# Side-chain replacements in a nanobody against an ArsR family regulator

The target was a bacterial transcriptional regulator of the ArsR family.

Target sequence: MPITRRQFELGIDDAMARCMETIHQYLAERRDEAFTADEIFEGLRTELLEAVHSGLQSEFLRLEVPPSLVGHMARGTVNIALEKLCELGAVASRQIGGRKYYAYERELPPLR

Starting nanobody, numbered sequentially along the chain: EVQLVESGGGLVQAGGSLRLSCVASGIPVDEMFLAWYRQPPGNERDWVATIYKDEKVYADSVKGRFTVSRDNAKNTLYLQMNSLEPEDTATYYCWDYYRRIWGQGTLVTVSS

The two are predicted to dock like this:
């Protein structure tokens, strides 16, 4: 399946693009607040865990993991997605009280 | 840039042993979600083993014969392969789930 030129330039596959869009929308709906990565994961737990499960069933990967690792996979994906959103300027981050917080910054141009 | 480079493949007699290495650069291996895959000649890639933190999981076909491990000081993932069989003949790849990065592969040929 071809990917978009934008995905190629950013080095992201469809799964990462969808994760980035989901996180960005979550923050866009809550513009008056800022969240840690763990708080974002908890707010999107169902969606993020379903995305990992769906990806694991992919005929391409056929990867077997214990259920205990799925949460780690989802949290790691959130961290990478937030890093990329910050690089694009769509999300801002700041260390406050020894914790890193993320907040909506600007619109995210279409990734797909 | 994050890269994965496999080595240690070669020709070995059935019943023999080999240790494969996957050297990572750009990010610590203990921050990656790493797996070994193999691609037999003319076939699809098959999952072999996964390591994350202290969790190790193996495909049934290699359980008891292969051991995955990691050396954080050398930023290297290992696959110790014992009691090799002709059906273990394949190109072996290491892979990081989070960044969707494959190595170039290392060929293992097991002769009867």
């Amino acid at each position: 399946m071809p990917i978009t030129r934008r995905q190629f330039e950013l080095g992201i596959d469809d799964a990462m693009a969808r994760c980035m869009e989901t996180i960005h929308q979550y923050l866009a709906e809550r513009r008056d607040e800022a969240f840690t990565a763990d708080e974002i994961f908890e707010g999107l737990r169902t969606e993020l865990l379903e995305a990992v499960h769906s990806g694991l069933q992919s005929e391409f990967l056929r990867l077997e993991v214990p259920p205990s690792l799925v949460g780690h996979m989802a949290r790691g994906t959130v961290n990478i997605a937030l890093e990329k959103l910050c690089e694009l300027g769509a999300v801002a981050s700041r260390q406050i009280g020894g914790r890193k917080y993320y907040a909506y910054e600007r619109e995210l141009p279409p990734l797909r | 840039e994050v890269q994965l480079v496999e080595s240690g493949g070669g020709l070995v007699q059935a019943g023999g042993s080999l240790r494969l290495s996957c050297v990572a650069s750009g990010i610590p291996v203990d921050e990656m979600f790493l797996a070994w895959y193999r691609q037999p000649p003319g076939n699809e890639r098959d999952w072999v083993a996964t390591i994350y933190k202290d969790e190790k999981v193996y495909a049934d076909s290699v359980k008891g014969r292969f051991t995955v491990s990691r050396d954080n000081a050398k930023n290297t993932l290992y696959l110790q392969m014992n009691s090799l069989e002709p059906e273990d003949t394949a190109t072996y790849y290491c892979w990081d789930y989070y960044r969707r990065i494959w190595g170039q592969g290392t060929l293992v040929t097991v002769s009867s």

All structures were modelled, and the binding outcomes drawn from them are predictions rather than measurements.

## CDR1, CDR3 and the surface around target Met73

F33L+R99Y likely made the binder neither tighter nor looser than the starting design. In CDR1, Phe33 had rested on target Leu69 and Met73, and the smaller leucine kept only Met73. In CDR3, Tyr99 lay against target Ile80 as Arg99 had, suggesting that this contact needed no positive charge. Binder Glu55 also gained a hydrogen bond to target Ser68. These small changes may have offset one another, and the starting design remained the current lead.

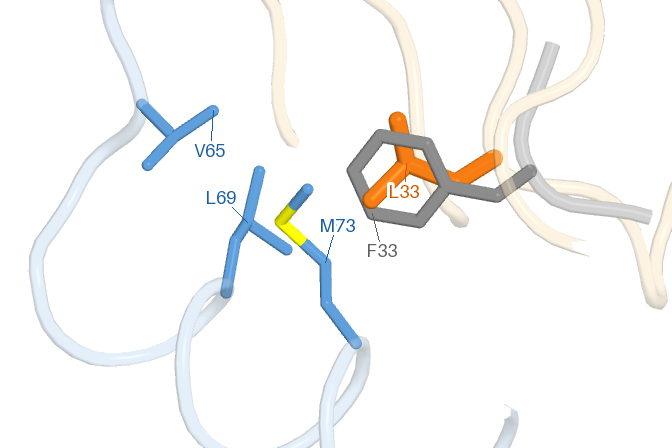
F33L near target Val65, Leu69 and Met73, with the old side chain gray, the new one orange and target residues blue. Dashes in these pictures mark polar contacts in a single prediction; the description keeps to bonds found in a majority of the models.

In the Y97W variant, predicted binding was about as strong as in the current lead. Tyr97 of CDR3 had packed against target Met73, whereas the larger indole also reached Val52, Gly55 and Leu56, a nonpolar patch suited to an aromatic ring. Binder Arg100 came to lean on target Asp13, but binder Tyr98 lost touch with target Ile80. The site thus had room for tryptophan without evidently rewarding it, and the replacement was not kept.

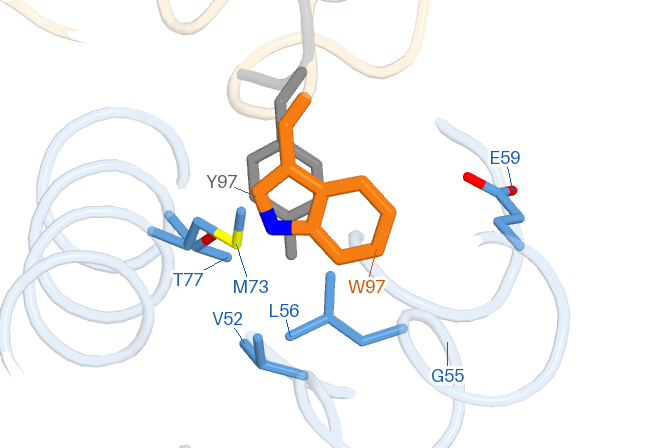
Y97W among target Val52, Gly55, Leu56, Glu59, Met73 and Thr77.

With Y97W+Y98F in place, the target was predicted to be engaged about as well as by the current lead. Trp97 now touched target Val52 and Met73 and formed a hydrogen bond to Thr77. Its CDR3 neighbour Tyr98 had hydrogen-bonded to the backbone of target His72 while covering Met73, Gly76 and Ile80. Phenylalanine, lacking the hydroxyl, lost that bond and also the Met73 contact, but stayed over Gly76 and Ile80. The hydroxyl therefore seemed dispensable, at least beside Trp97. The lead did not change.

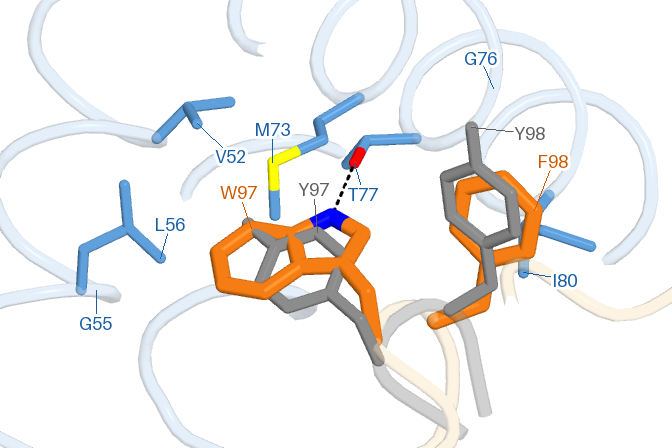
Y97W+Y98F with target Val52, Leu56, Met73, Gly76, Thr77 and Ile80.

## Target Asp13 and the aromatic contacts

When R100G was tried, modelled binding to the target dropped. Arg100 in CDR3 had formed a salt bridge with Asp13, in a target loop, and the variant could not be placed on the target with confidence. Glycine leaves no side chain to meet the carboxylate and makes the backbone more flexible, and either effect could have contributed. Arg100 was retained.

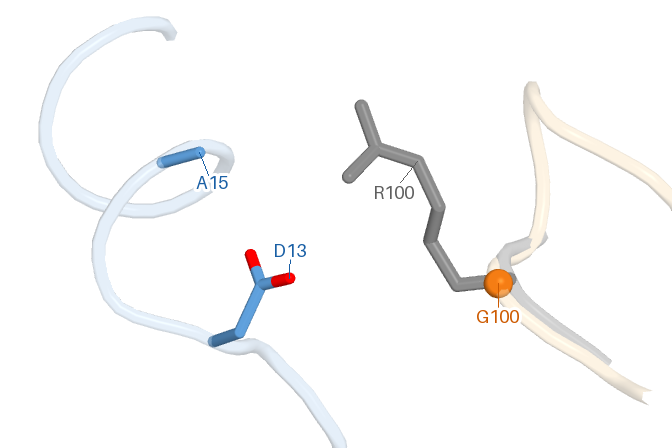
R100G beside target Asp13 and Ala15.

Y52W+Y97L likely made the binder looser than the current lead. Tyr52 in CDR2 had lain against target Leu69 and His72, and Tyr97 against Met73. No reliable complex emerged to show what the new side chains did. Tryptophan may have been too bulky at the first site, or leucine a poor substitute for a flat ring at the second, but the two could not be separated. Both were discarded.

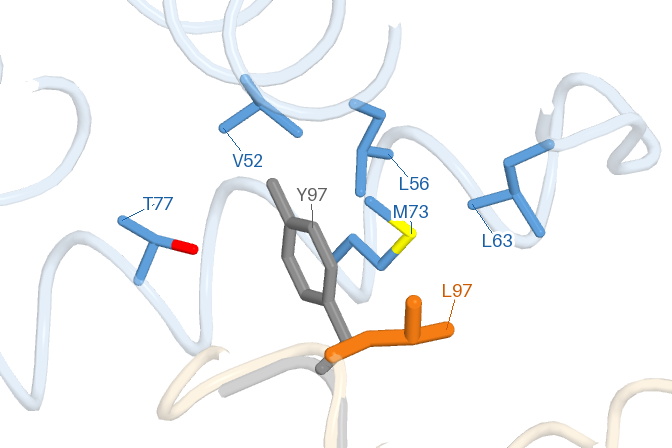
Y97L near target Val52, Leu56, Leu63, Met73 and Thr77.

In the Y98R+R100S variant, the association was predicted to be weaker than in the current lead, and its geometry was uncertain. The pair removed both the ring that covered target Met73, Gly76 and Ile80 and the salt bridge to Asp13. A flexible, charged arginine is plausibly a poor match for that largely nonpolar helix surface, although the serine may have shared in the loss. Neither was carried forward.

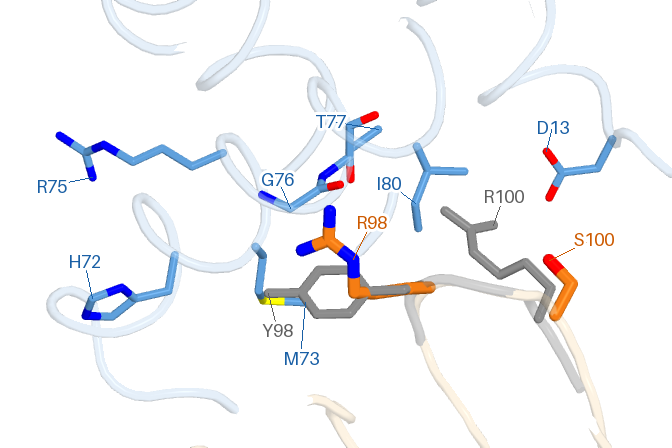
Y98R+R100S laid onto the earlier design's pose, near target Asp13, His72, Met73, Arg75, Gly76 and Ile80.

With Y97V+Y98F in place, the target was expected to be engaged less well than by the current lead. The two tyrosines had shared target Met73, and the variant lacking them found no dependable binding position. Because Phe98 had been tolerated next to Trp97, suspicion fell on the valine, whose short, branched side chain would reach less of the target than a ring. The pair was set aside.

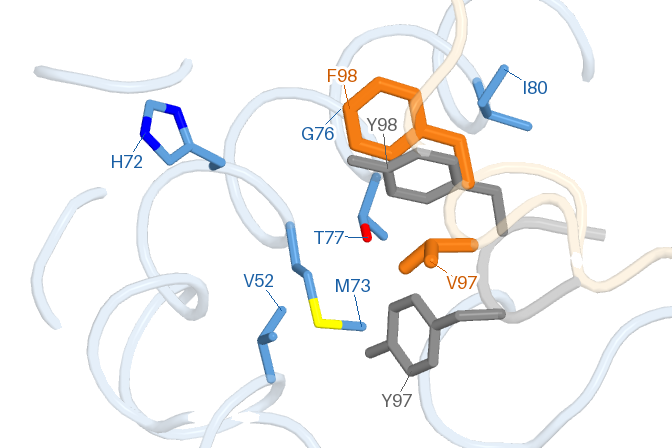
Y97V+Y98F with target Val52, His72, Met73, Gly76, Thr77 and Ile80.

Y97N was tried alone, and predicted binding fell. The ring that had rested on target Met73 gave way to a small polar amide, and the model no longer settled on a trustworthy complex. Asparagine offers little nonpolar surface and would be costly to bury near methionine, valine and leucine. This single replacement strengthened the inference that binder position 97 needed a large hydrophobic group, and Tyr97 stayed.

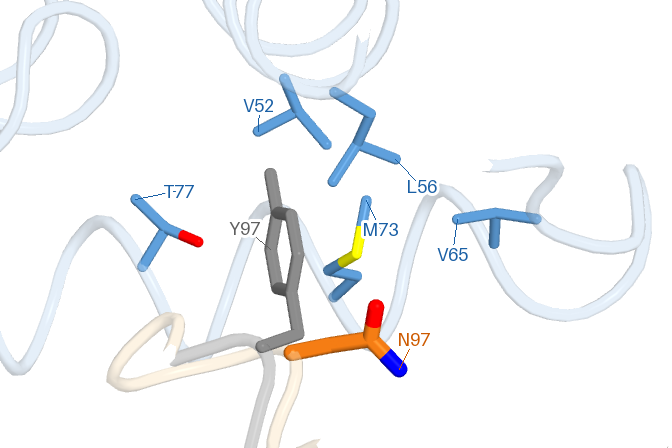
Y97N near target Val52, Leu56, Val65, Met73 and Thr77.

F33M+R100H likely gave a looser binder than the current lead. Methionine replaced the rigid ring lying on target Leu69 and Met73 with a flexible chain, while histidine, usually uncharged, replaced the arginine paired with Asp13. The docking was too uncertain to reveal new contacts, and neither replacement could be blamed individually. The lead was unchanged.

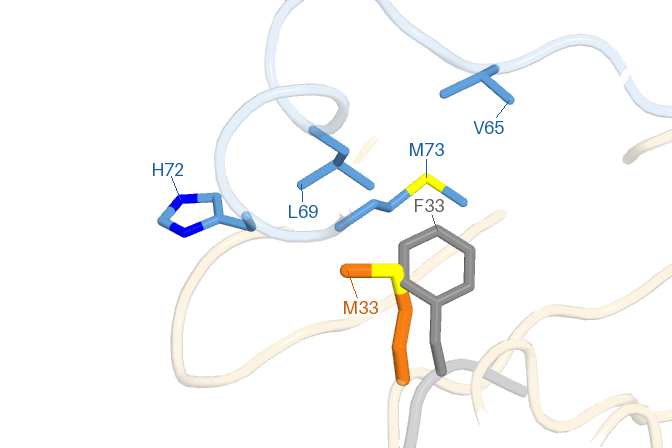
F33M beside target Val65, Leu69, His72 and Met73.

In the Y97D+R100G variant, computed binding was weaker than in the current lead, with no convincing arrangement of the two proteins. Glycine had already been unfavourable alone, in place of the arginine that met target Asp13. Aspartate additionally put a charge where Tyr97 had covered target Met73, which would be expected to hurt, though its own cost could not be established. The variant was dropped.

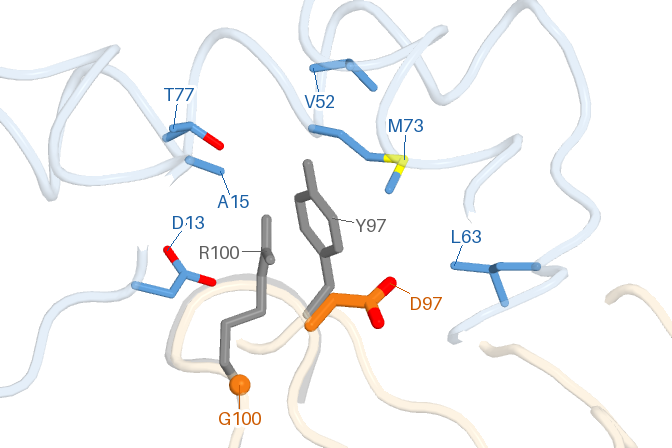
Y97D+R100G laid onto the earlier design's pose, near target Asp13, Ala15, Val52, Leu63, Met73 and Thr77.

With F33P in place, the target was predicted to be engaged worse than by the current lead, and the binder's position became uncertain. Proline cannot extend toward target Leu69 and Met73 as Phe33 had, and its constrained backbone may have distorted CDR1. Since leucine had been accepted here alongside R99Y, the loss probably reflected more than the absence of aromaticity. Phe33 was kept.

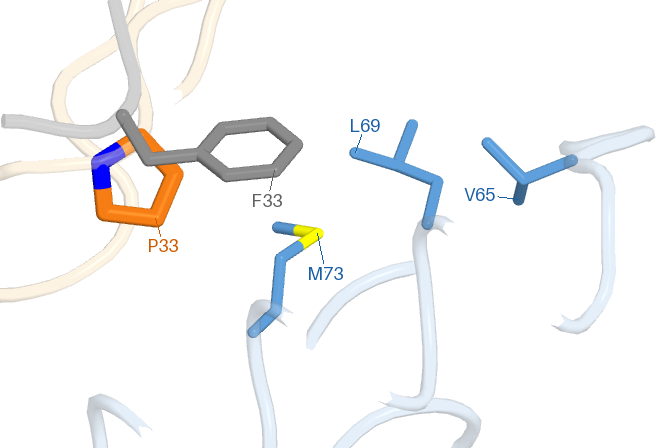
F33P near target Val65, Leu69 and Met73.

When R100N was tried, modelled binding rose. The salt bridge to target Asp13 disappeared, and the shorter, neutral asparagine only grazed that residue, so the contacts did not explain the gain. The result did suggest that the salt bridge was dispensable and that glycine had suffered for another reason, perhaps its flexibility or its lack of any polar side chain. The R100N variant became the current lead.

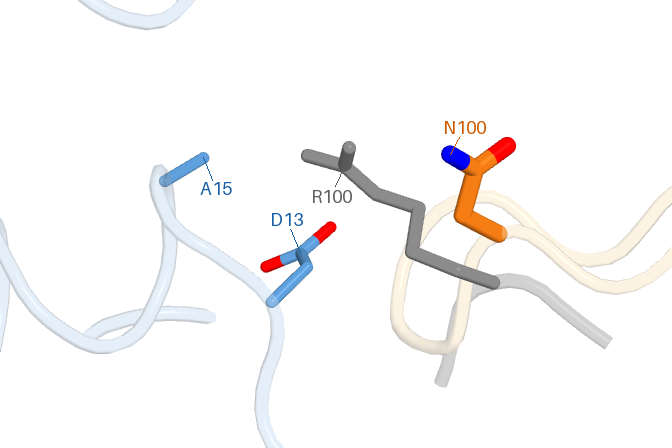
R100N beside target Asp13 and Ala15.

Y98L likely made the binder looser than the new lead. Tyr98 had bonded to the backbone of target His72 and spread across Met73, Gly76 and Ile80, whereas the leucine variant yielded no credible complex. A glycine in a helix leaves a shallow, open surface on which a flat ring can lie, and branched leucine probably fitted it less well. Given the earlier tolerance of phenylalanine beside Trp97, the ring seemed more important than the hydroxyl. Tyr98 remained.

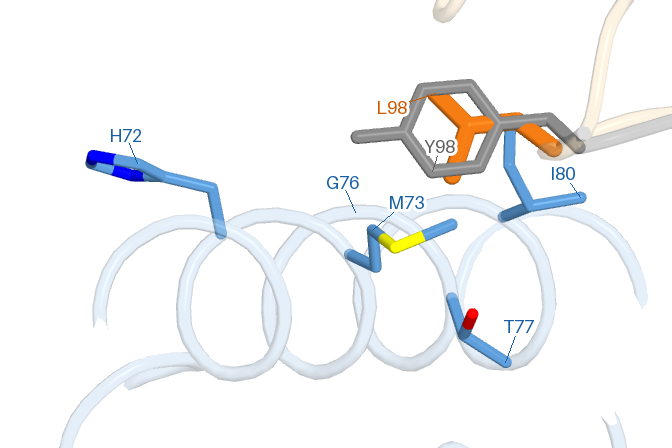
Y98L against target His72, Met73, Gly76, Thr77 and Ile80.

## CDR2 and the neighbouring binder loops

In the F33L+Y52P variant, the interaction was predicted to be weaker than in the current lead. Leu33 again kept target Met73 and released Leu69. Tyr52, which in this lead packed on target His72, became a proline that touched Leu69 instead, and binder Glu55 lost its own contact with Leu69. As Leu33 had been tolerated in another pairing, the proline was the likelier cause, through lost contact with His72 or an altered CDR2 shape. Neither replacement was adopted.

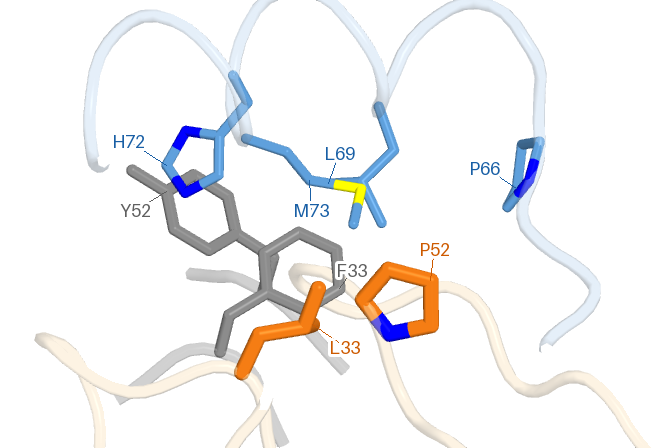
F33L+Y52P with target Pro66, Leu69, His72 and Met73.

With F33L+R99T in place, the target was expected to be engaged less well than by the current lead. Phe33 had covered target Leu69 and Met73, while Arg99 by now only brushed Ile80. The variant gave no reliable model of the complex, and those contacts alone could not say why. Threonine may have disturbed CDR3, or Leu33 may have been less acceptable without Tyr99. The lead was retained.

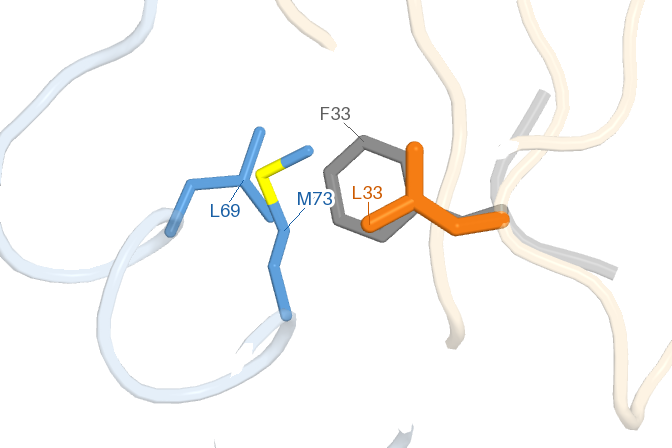
F33L near target Leu69 and Met73.

T50I+V57I was tried in CDR2, and predicted binding rose sharply. Thr50 had made only marginal contact with target Leu63 and Leu69, whereas Ile50 packed against Leu63. Ile57 kept the contacts of Val57 with target Pro66 and Leu69. Both replacements preserved a branched side chain while adding nonpolar bulk, and the first also removed a hydroxyl from beside two leucines. Better filling of this hydrophobic region was a plausible explanation, although neither isoleucine was tested alone. Both joined Asn100 in the current lead.

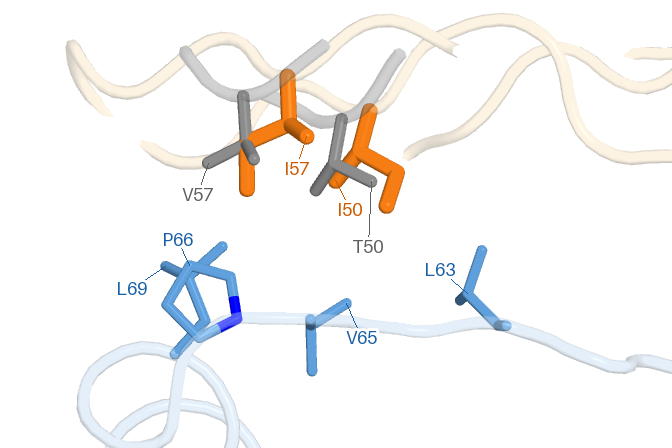
T50I+V57I beside target Leu63, Val65, Pro66 and Leu69.

Y97F+Y98W likely made the binder tighter than that lead. Tyr97 by then packed against target Val52, Leu56 and Met73, and Phe97 kept all three without bringing a hydroxyl to the nonpolar patch. Trp98 retained target Met73, Gly76 and Ile80, added Thr77, and hydrogen-bonded to the backbone of Met73 rather than His72. Elsewhere, binder Trp47 gained a hydrogen bond to the backbone of target Arg62, while binder Ile57 lost contact with target Leu69. The broader ring at 98 and the less polar ring at 97 may both have helped, but their shares were unresolved. The pair was carried forward.

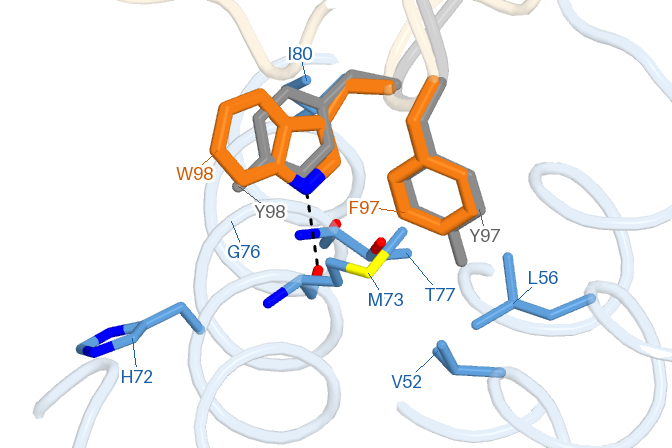
Y97F+Y98W among target Val52, Leu56, His72, Met73, Gly76, Thr77 and Ile80.

## What the target asks of a binder

The best design combined T50I+V57I+Y97F+Y98W+R100N. It was predicted to bind far better than the starting nanobody, with moderate confidence in the modelled interface.

Final sequence: EVQLVESGGGLVQAGGSLRLSCVASGIPVDEMFLAWYRQPPGNERDWVAIIYKDEKIYADSVKGRFTVSRDNAKNTLYLQMNSLEPEDTATYYCWDFWRNIWGQGTLVTVSS

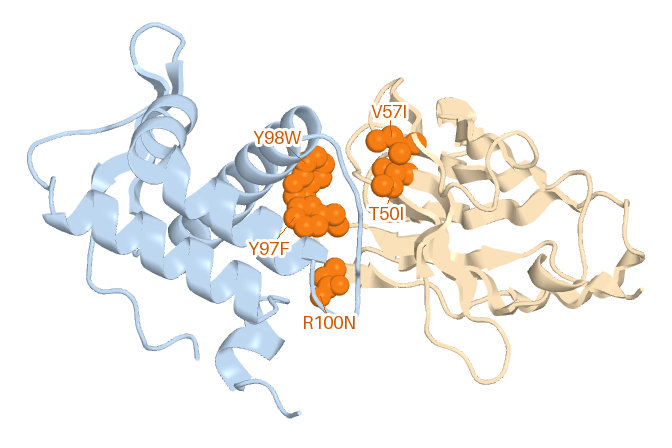
The final complex, with the target pale blue, the binder pale orange and the side chains that differ from the start as orange spheres.

The predictions favoured aromatic cover of the helical surface around target Met73. Binder position 97 suited a ring facing target Val52, Leu56 and Met73, and position 98 a ring across Gly76 and Ile80, with phenylalanine and tryptophan the best pair tried. Binder Phe33 and Tyr52 completed this cover at target Leu69 and His72. In CDR2, the models preferred the paired isoleucines at 50 and 57, against target Leu63 and Pro66. At binder position 100 they preferred neutral asparagine to arginine, and in the final model it hydrogen-bonded to target Asp13.

The binder's framework, which was never varied, held the target loop from Phe60 to Glu64. Binder Tyr37, Arg45, Trp47 and Trp102 packed along it together with Trp95 of CDR3, while binder Glu44 and Asp46 formed salt bridges with target Arg62, though Glu44 also lay near the like charge of target Glu59.

The predictions argued against asparagine at binder position 97, leucine at 98, glycine at 100 and proline at 33. Less certainly, because the evidence came from paired replacements, they disfavoured aliphatic or acidic residues at 97, arginine at 98, and proline or tryptophan at 52. Overall, they favoured keeping the aromatic core and adding modest hydrophobic bulk beside it.